# Shaping a minibinder against an NADH-quinone oxidoreductase

The target is NADH-quinone oxidoreductase from a candidate division Zixibacteria bacterium, possibly a single domain of it.

Target sequence: MQNEQLVSQLVEKFGAQAEKVELNPAQPALVVDKSILVEFLKQIKEDENFKIDYLSCISAVDYLENGMEMNYHLCSIELRYKLTVKVKLDREKPEVPTIREIHPGADWHEREAWELFGIDIKGHPNLKTLLLPEDWKDGWPMRRDWEGNDDFVKMPEF

Starting binder: SPEEEDLAQHEEGIVILPEPMAMYMIAKENGMLKELIKELYRLLIKYRGNKHAIIAISIILNKAMR

In silico complex, binder last:
Amino acid sequence: MQNEQLVSQLVEKFGAQAEKVELNPAQPALVVDKSILVEFLKQIKEDENFKIDYLSCISAVDYLENGMEMNYHLCSIELRYKLTVKVKLDREKPEVPTIREIHPGADWHEREAWELFGIDIKGHPNLKTLLLPEDWKDGWPMRRDWEGNDDFVKMPEF
Amino acid sequence: SPEEEDLAQHEEGIVILPEPMAMYMIAKENGMLKELIKELYRLLIKYRGNKHAIIAISIILNKAMR
């Protein structure tokens, strides 16, 4: 089954809860509501027609007044599918459920998204910093409106 | 380019550091922190006009220097 047919079949199966994104046909993407995220990932992992069983990485995007977005970059090792699952978030209260029970490799990617963007990973057992100091209290550095910290931000010399 | 991966295209206006903890852990576990620090300073120069790239690189640099 080719990637374009993959997205079409997923949209048919999940109906209004999944929306096709037409940005890059070589990397098909879907927008999925956060309320069905965990069940969606479980079903596409366990379904013999999809076998989306590998999480490559998680990325987050801050669109300022247009909200935030979590991106789960997935593939099927056996069937060679690639799929990006996107979850739109409210910027004032950005929350997603943890997916660690479906993809254990998500654990520290989720902590990374939390510490850098301030996205609350609901149900994560250990939200503490990975890259930032343990006593960090200067906000969420990867947010587009972060004002910076002169002692922390390195400036290149000319 | 139009053939760039969907991730890169979606992050065009916002720099998202691809797997910063992986970069650090690979360097640390291989005894290559000095080399990582050198590369990160080179990247600071390369991306000096990009505020979010500078912030992302700084995050890894601060971790590696501690």
């Amino acid at each position: 089954m080719q990637n374009e047919q993959l997205v079409s079949q997923l949209v048919e199966k999940f109906g209004a809860q999944a929306e096709k994104v037409e940005l890059n046909p070589a990397q098909p993407a879907l927008v999925v509501d956060k309320s069905i995220l965990v069940e969606f990932l479980k079903q596409i992992k366990e379904d013999e027609n999809f076998k989306i069983d590998y999480l490559s990485c998680i990325s987050a995007v801050d669109y300022l007044e247009n909200g935030m977005e979590m991106n789960y970059h997935l593939c099927s090792i056996e069937l060679r599918y690639k799929l990006t699952v996107k979850v739109k978030l409210d910027r004032e209260k950005p929350e997603v459920p943890t997916i660690r029970e479906i993809h254990p490799g998500a654990d520290w990617h989720e902590r990374e998204a939390w510490e850098l963007f301030g996205i609350d990973i609901k149900g994560h057992p250990n939200l503490k910093t990975l890259l930032l100091p343990e006593d960090w209290k200067d906000g969420w550095p990867m947010r587009r409106d972060w004002e910076g910290n002169d002692d922390f931000v390195k400036m290149p010399e000319f | 380019s139009p053939e760039e991966e969907d991730l890169a295209q979606h992050e065009e206006g916002i720099v998202i550091l691809p797997e910063p903890m992986a970069m650090y852990m690979i360097a640390k576990e291989n005894g290559m922190l000095k080399e990582l620090i050198k590369e990160l300073y080179r990247l600071l120069i390369k991306y000096r006009g990009n505020k979010h790239a500078i912030i992302a690189i700084s995050i890894i640099l601060n971790k590696a220097m501690r």

All structures and binding changes described here are computed, and none has been checked by measurement.

## Contacts on the first and third helices

Round 1. What does M21→E do in the binder's first helix?

Result: The predicted effect is negative. M21 lies against target E112, L130 and L131, with a backbone hydrogen bond to E112. The variant cannot be placed reliably, perhaps because glutamate brings negative charge beside an acid and two leucines.

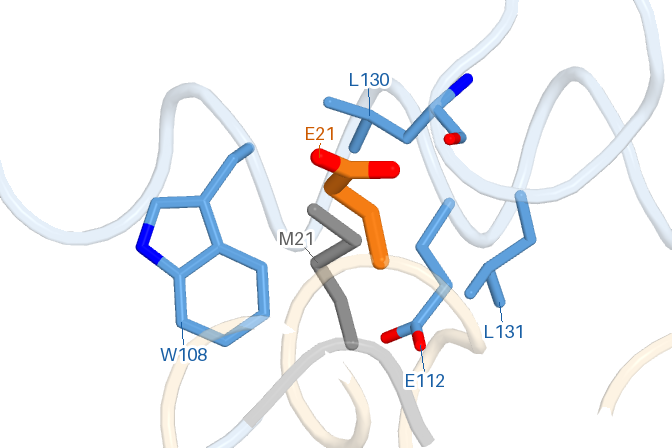
M21→E overlaid on the earlier pose near W108, E112, L130 and L131, with the old side chain gray, the new one orange and target residues blue. Only one of the repeated predictions is pictured each time, with dashes for its possible hydrogen bonds; the text goes by what most predictions agree on, which may be fewer bonds.

Round 2. How does N62→G, in the third helix, fare?

Result: The binder is predicted to bind more weakly. N62 rests on target F152 and hydrogen-bonds to its backbone. Glycine has no side chain for either job and may loosen the helix, though the new pose is too uncertain to tell.

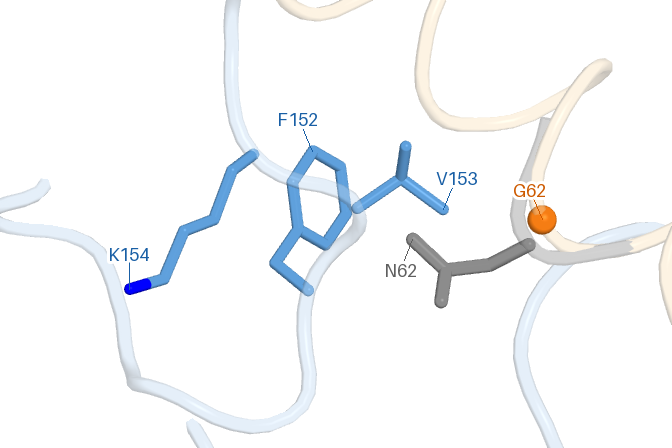
N62→G beside target F152, V153 and K154.

Round 3. What happens with P18→K + G49→D + M65→E?

Result: The modelled interaction gets stronger, and this becomes the running best. None of the old residues held a lasting contact. Now K18, in the first helix, meets target C57, and E65, in the third, forms a salt bridge with target K154. D49, in a loop, stays free. The binder also repositions, and its H52 hydrogen-bonds to the target's M142 backbone. No single mutation can take the credit.

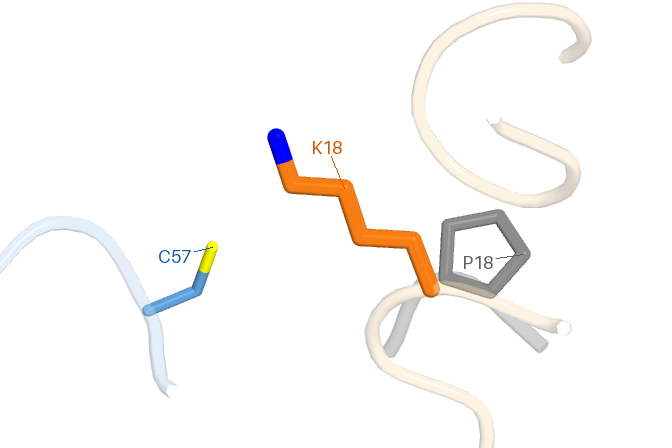
P18→K beside target C57.

Round 4. What comes of I55→T in the third helix?

Result: Predicted binding holds level, so I55 stays. Isoleucine sits against target P141 and W146. The smaller, more polar threonine keeps both and reaches M142, suggesting that the site tolerates some polarity.

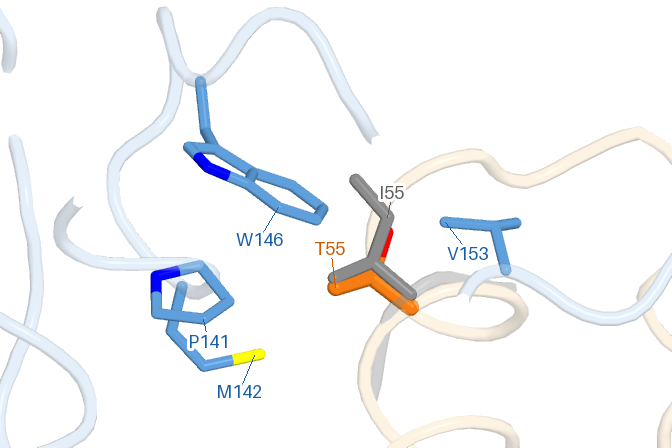
I55→T among target P141, M142, W146 and V153.

Round 5. And M21→F + R48→G + K63→R?

Result: The predicted effect is strongly negative, and no dependable pose emerges. Previously, M21 nestled among target W108, E112, L130 and L131, and the loop residue R48 lay on P156 and F158. K63 touched target L131 and hydrogen-bonded to the L130 backbone. A rigid ring could crowd the first site and glycine would vacate the second, but the causes cannot be separated.

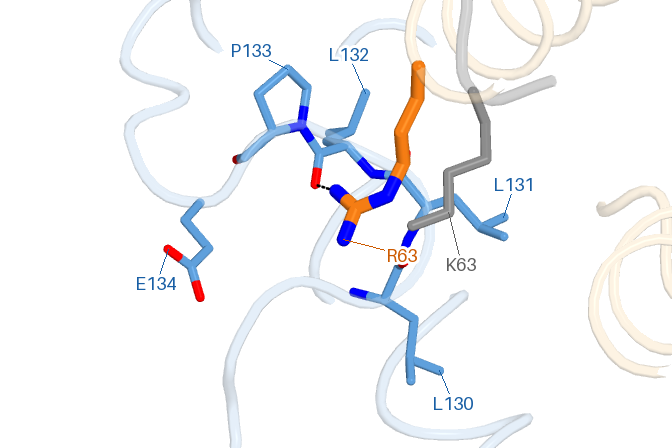
K63→R beside target L130 through E134.

## Around target M155 and R144

Round 6. What does I54→L do in the third helix?

Result: It is predicted to boost binding greatly and joins the running best. The side chain trades target P156 for M155. Farther off, binder D6 gains a salt bridge with target R144, and binder L7 meets Y63 and R144. Binder H52 lets go of M142, and S58 loses some contact with K154. The benefit may come from reseating the whole binder more than from the local contact.

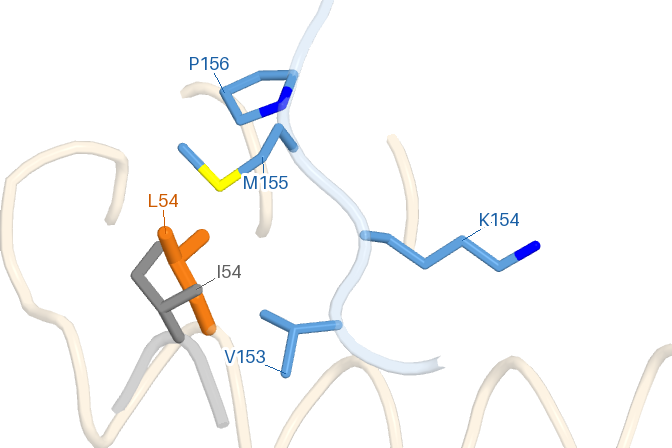
I54→L beside target V153 through P156.

Round 7. How does the binder take D6→Y + L17→F + R48→P?

Result: The modelled interaction gets much weaker, with no trustworthy placement. Tyrosine cannot reproduce D6's salt bridge to target R144. Phenylalanine adds bulk where L17 fitted against target L116 and M142, and proline restricts the loop where R48 met P156 and F158. Any of these could contribute.

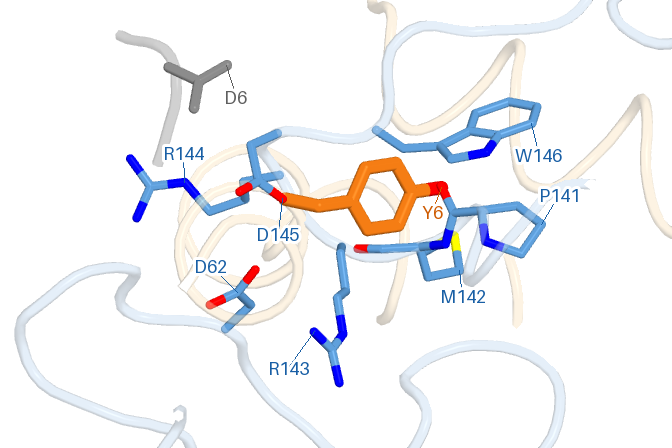
D6→Y overlaid on the earlier pose near target D62, R144 and W146.

## The faces toward target E112, M142 and W146

Round 8. What follows from P20→G in the first helix?

Result: The design is predicted to bind more tightly and becomes the running best. Neither residue keeps a contact with the target here. However, binder L17 and K18 now reach target E112, and K18 hydrogen-bonds to H109. Removing proline's rigid ring plausibly lets these neighbours settle closer.

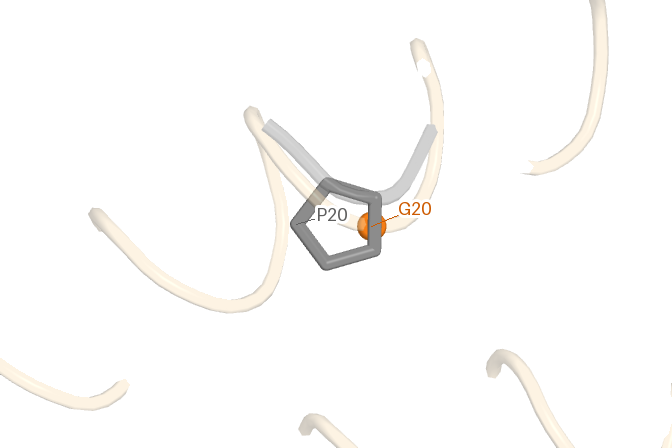
P20→G, with no target residue near enough to be drawn.

Round 9. What about I55→W?

Result: This mutation is predicted to diminish binding. Isoleucine contacts target P141, W146 and V153. Tryptophan keeps the last two but leaves P141 for E147 and G148. Although binder I14 and A56 gain contacts with F117 and M142, respectively, the broad ring may suit this spot poorly.

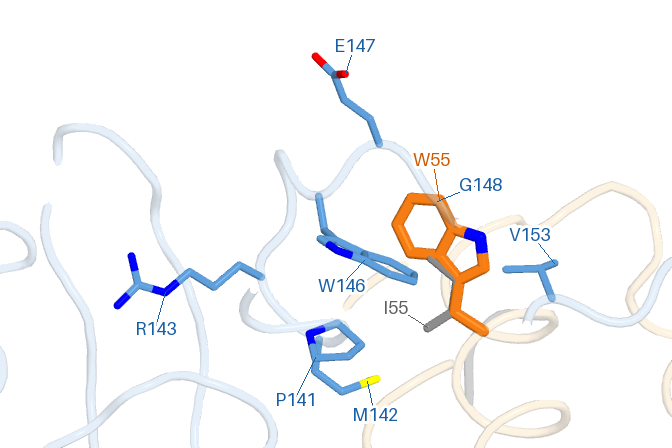
I55→W near target P141, W146, E147, G148 and V153.

Round 10. Where does H52→Q + I59→M + R66→D lead?

Result: The predicted effect is negative. H52 leaned on target R144, whereas glutamine only brushes that loop. M59 retains isoleucine's hydrophobic partners on the target, L116, L131, M142 and F152, and adds L132 and P141. At the binder's tip, D66 gives up arginine's hydrogen bond to the L131 backbone and its contact with P133. The losses may outweigh the additions, though no mutation is tested alone.

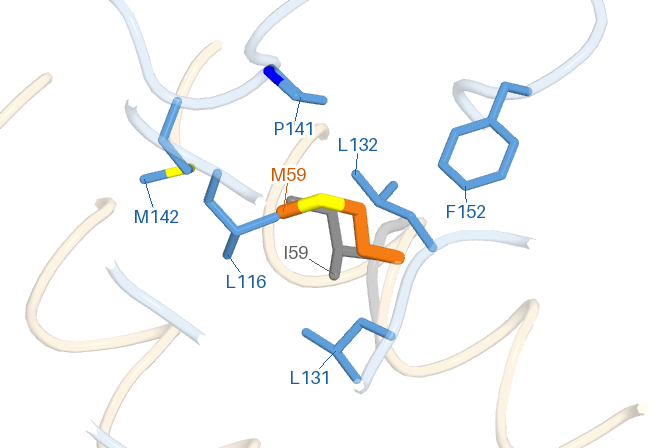
I59→M among target L116, L131, L132, P141, M142 and F152.

Round 11. What is the effect of L17→H + H52→Y + S58→N?

Result: The modelled interaction is about as strong, and the running best stands. H17 keeps leucine's contacts with target L116 and M142 while hydrogen-bonding to E112. Y52 stays on target R144 and bonds to its backbone. N58 preserves serine's hydrogen bond to the target's K154 backbone. Losses elsewhere, including binder M21's contact with L130, may offset the new bonds.

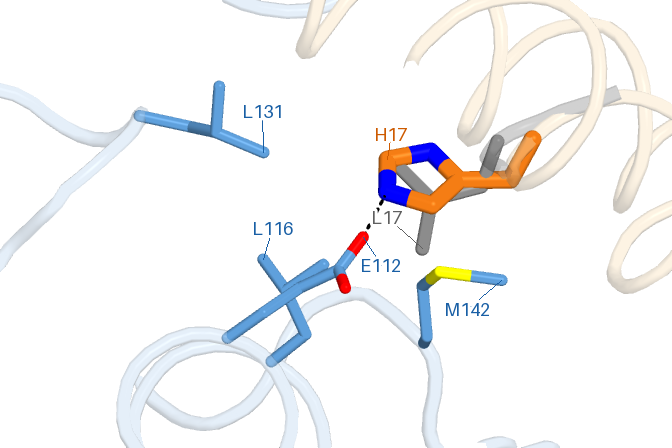
L17→H near target E112, L116, L131 and M142.

Round 12. How does S58→G + I59→E + K63→Y turn out?

Result: The variant is predicted to bind far more weakly. G58 loses the hydrogen bond to the target's K154 backbone. E59 leaves isoleucine's hydrophobic patch for target W136, W146 and N149, ending up near the like-charged D138. Y63 abandons target L130 and L131 for P133, W136 and D138. Charging position 59 is a plausible cause, but the other mutations may share the blame.

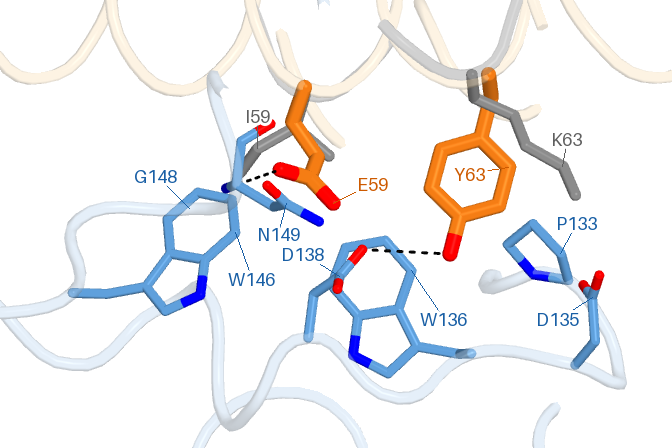
I59→E and K63→Y near target P133, W136, D138, W146 and N149, with the old binder overlaid on the new pose.

## Along the target's W146 to P156 stretch and beside W108

Round 13. What does L54→V bring?

Result: Predicted binding is essentially unchanged. The shorter valine loses target M155 and only grazes V153 and K154, while binder I14 gains F117. The M155 contact thus seems dispensable. Since valine branches like isoleucine, branching alone does not explain round 6.

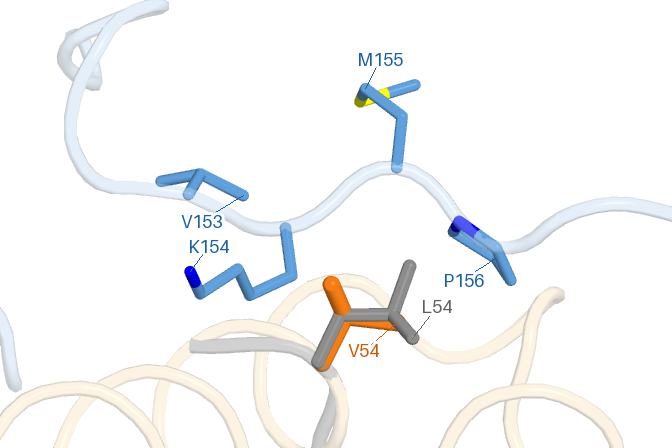
L54→V beside target V153 through P156.

Round 14. What happens with I55→R?

Result: The predicted effect is neutral. Arginine loses target P141 but keeps W146 and V153, and hydrogen-bonds to the W146 backbone. Unlike tryptophan, its slender, flexible chain may adapt to the available space.

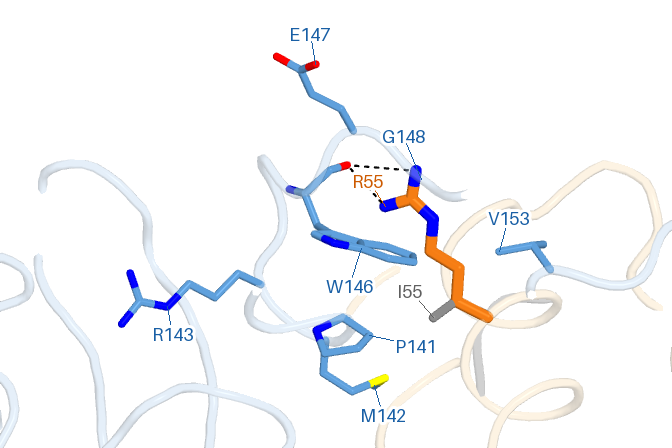
I55→R near target P141, W146 and V153.

Round 15. And K51→R + L54→R + A56→N, all in the third helix?

Result: The modelled interaction stays much the same. K51 only skimmed target R144, while R51 hydrogen-bonds to the backbone of W146 and E147. N56 sits more firmly on target M142 than alanine did. Meanwhile, R54 has only glancing contact with M155, and binder I59 and I60 lose M142 and L131, respectively. Gains and losses may cancel.

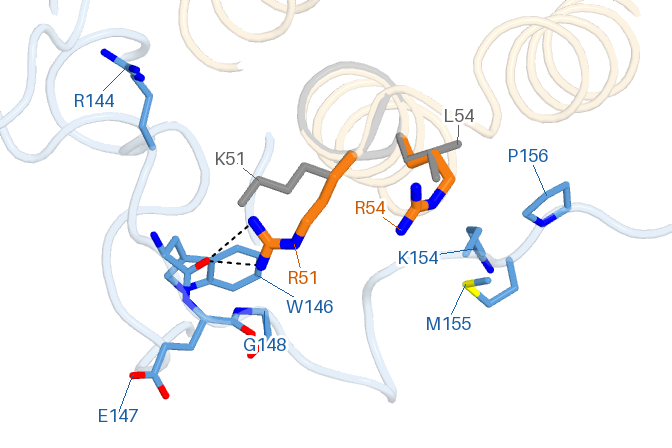
L54→R and K51→R near target R144, W146, E147 and K154 through P156.

Round 16. What does M25→L do in the first helix?

Result: No clear change in binding is predicted. Methionine had no lasting partner, and leucine reaches target W108. This hydrophobic contact may be too peripheral to matter.

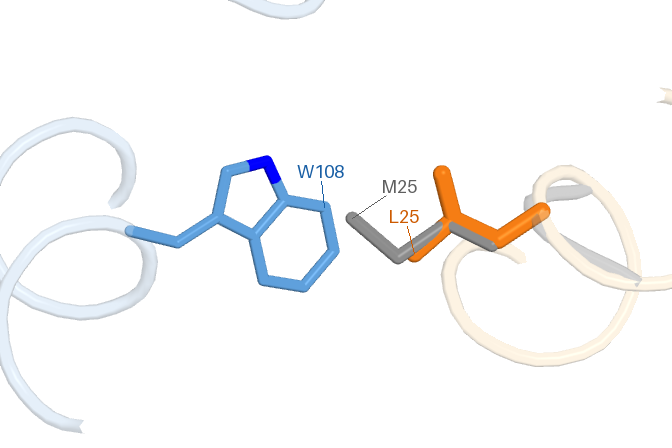
M25→L beside target W108.

Round 17. How does L54→F compare?

Result: The binder is predicted to bind about as tightly. The ring keeps target M155 and adds V153, but binder L44, S58 and L61 each lose an interaction with K154. The extra bulk appears to redistribute contacts without a net gain.

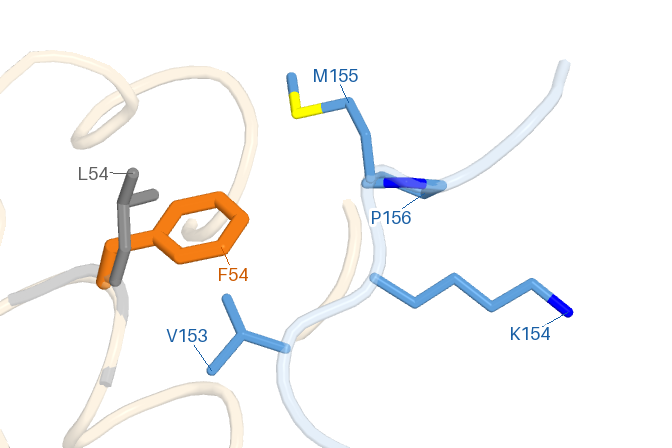
L54→F beside target V153 through P156.

Round 18. What comes of L17→R + K18→V + K63→L?

Result: The predicted effect is neutral. V18 gives up lysine's salt bridge with target E112 and its hydrogen bonds to H109 and the I58 backbone. R17 forms its own salt bridge with E112 while keeping leucine's contacts with L116 and M142, which may compensate. L63 still touches target L131 but loses the bond to the L130 backbone.

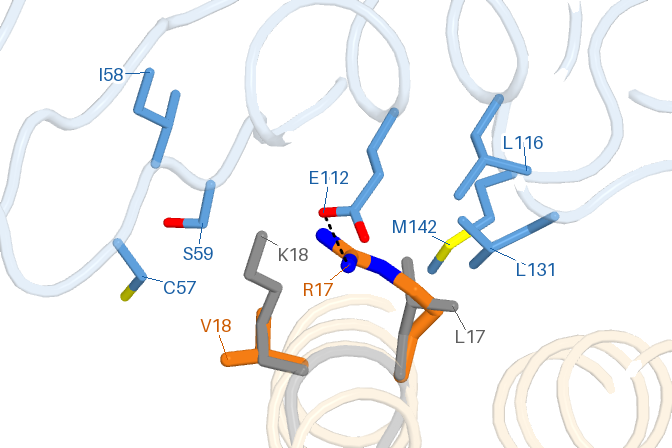
L17→R and K18→V near target C57, I58, E112, L116 and M142.

## What this target wants

The overall best is the design from round 8, carrying P18→K + P20→G + G49→D + I54→L + M65→E. It is predicted to bind far more tightly than the start, with a confidently modelled interface.

Final binder: SPEEEDLAQHEEGIVILKEGMAMYMIAKENGMLKELIKELYRLLIKYRDNKHALIAISIILNKAER

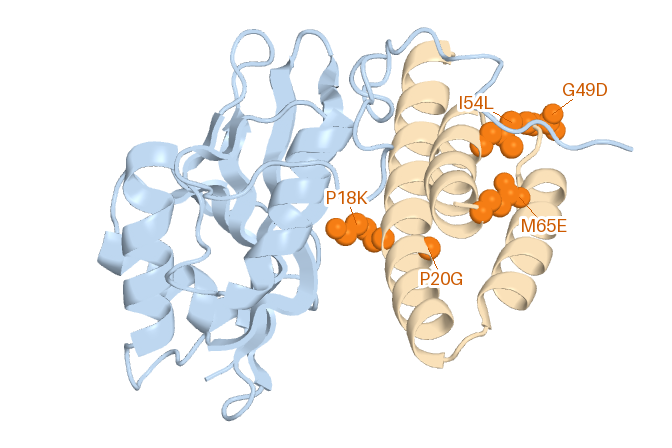
The final complex, with the target pale blue, the binder pale orange and side chains that differ from the start as orange spheres.

The predictions favor a hydrophobic centre, with binder I59 against target L116, L131, M142 and F152, and binder M21 against W108, L130 and L131. Around it they favor complementary charges: binder D6 for target R144, E65 for K154, and K18, or perhaps R17, for E112. Binder N62, S58 and R66 supply hydrogen bonds to the target's backbone, while R48 covers P156 and F158. Only some of these roles were tested singly.

Glycine is preferred to proline at binder position 20. At 54, leucine is much preferred to isoleucine, though valine and phenylalanine do about as well in the later design. Position 55 accepts isoleucine, threonine or arginine.

The predictions disfavor glutamate at 21, glycine at 62 and tryptophan at 55. Combined mutations also caution against an acid at 59 or 66 and against replacing R48 with glycine or proline. Extra contacts at the rim often leave predicted binding unchanged, so each is best judged alongside what it displaces.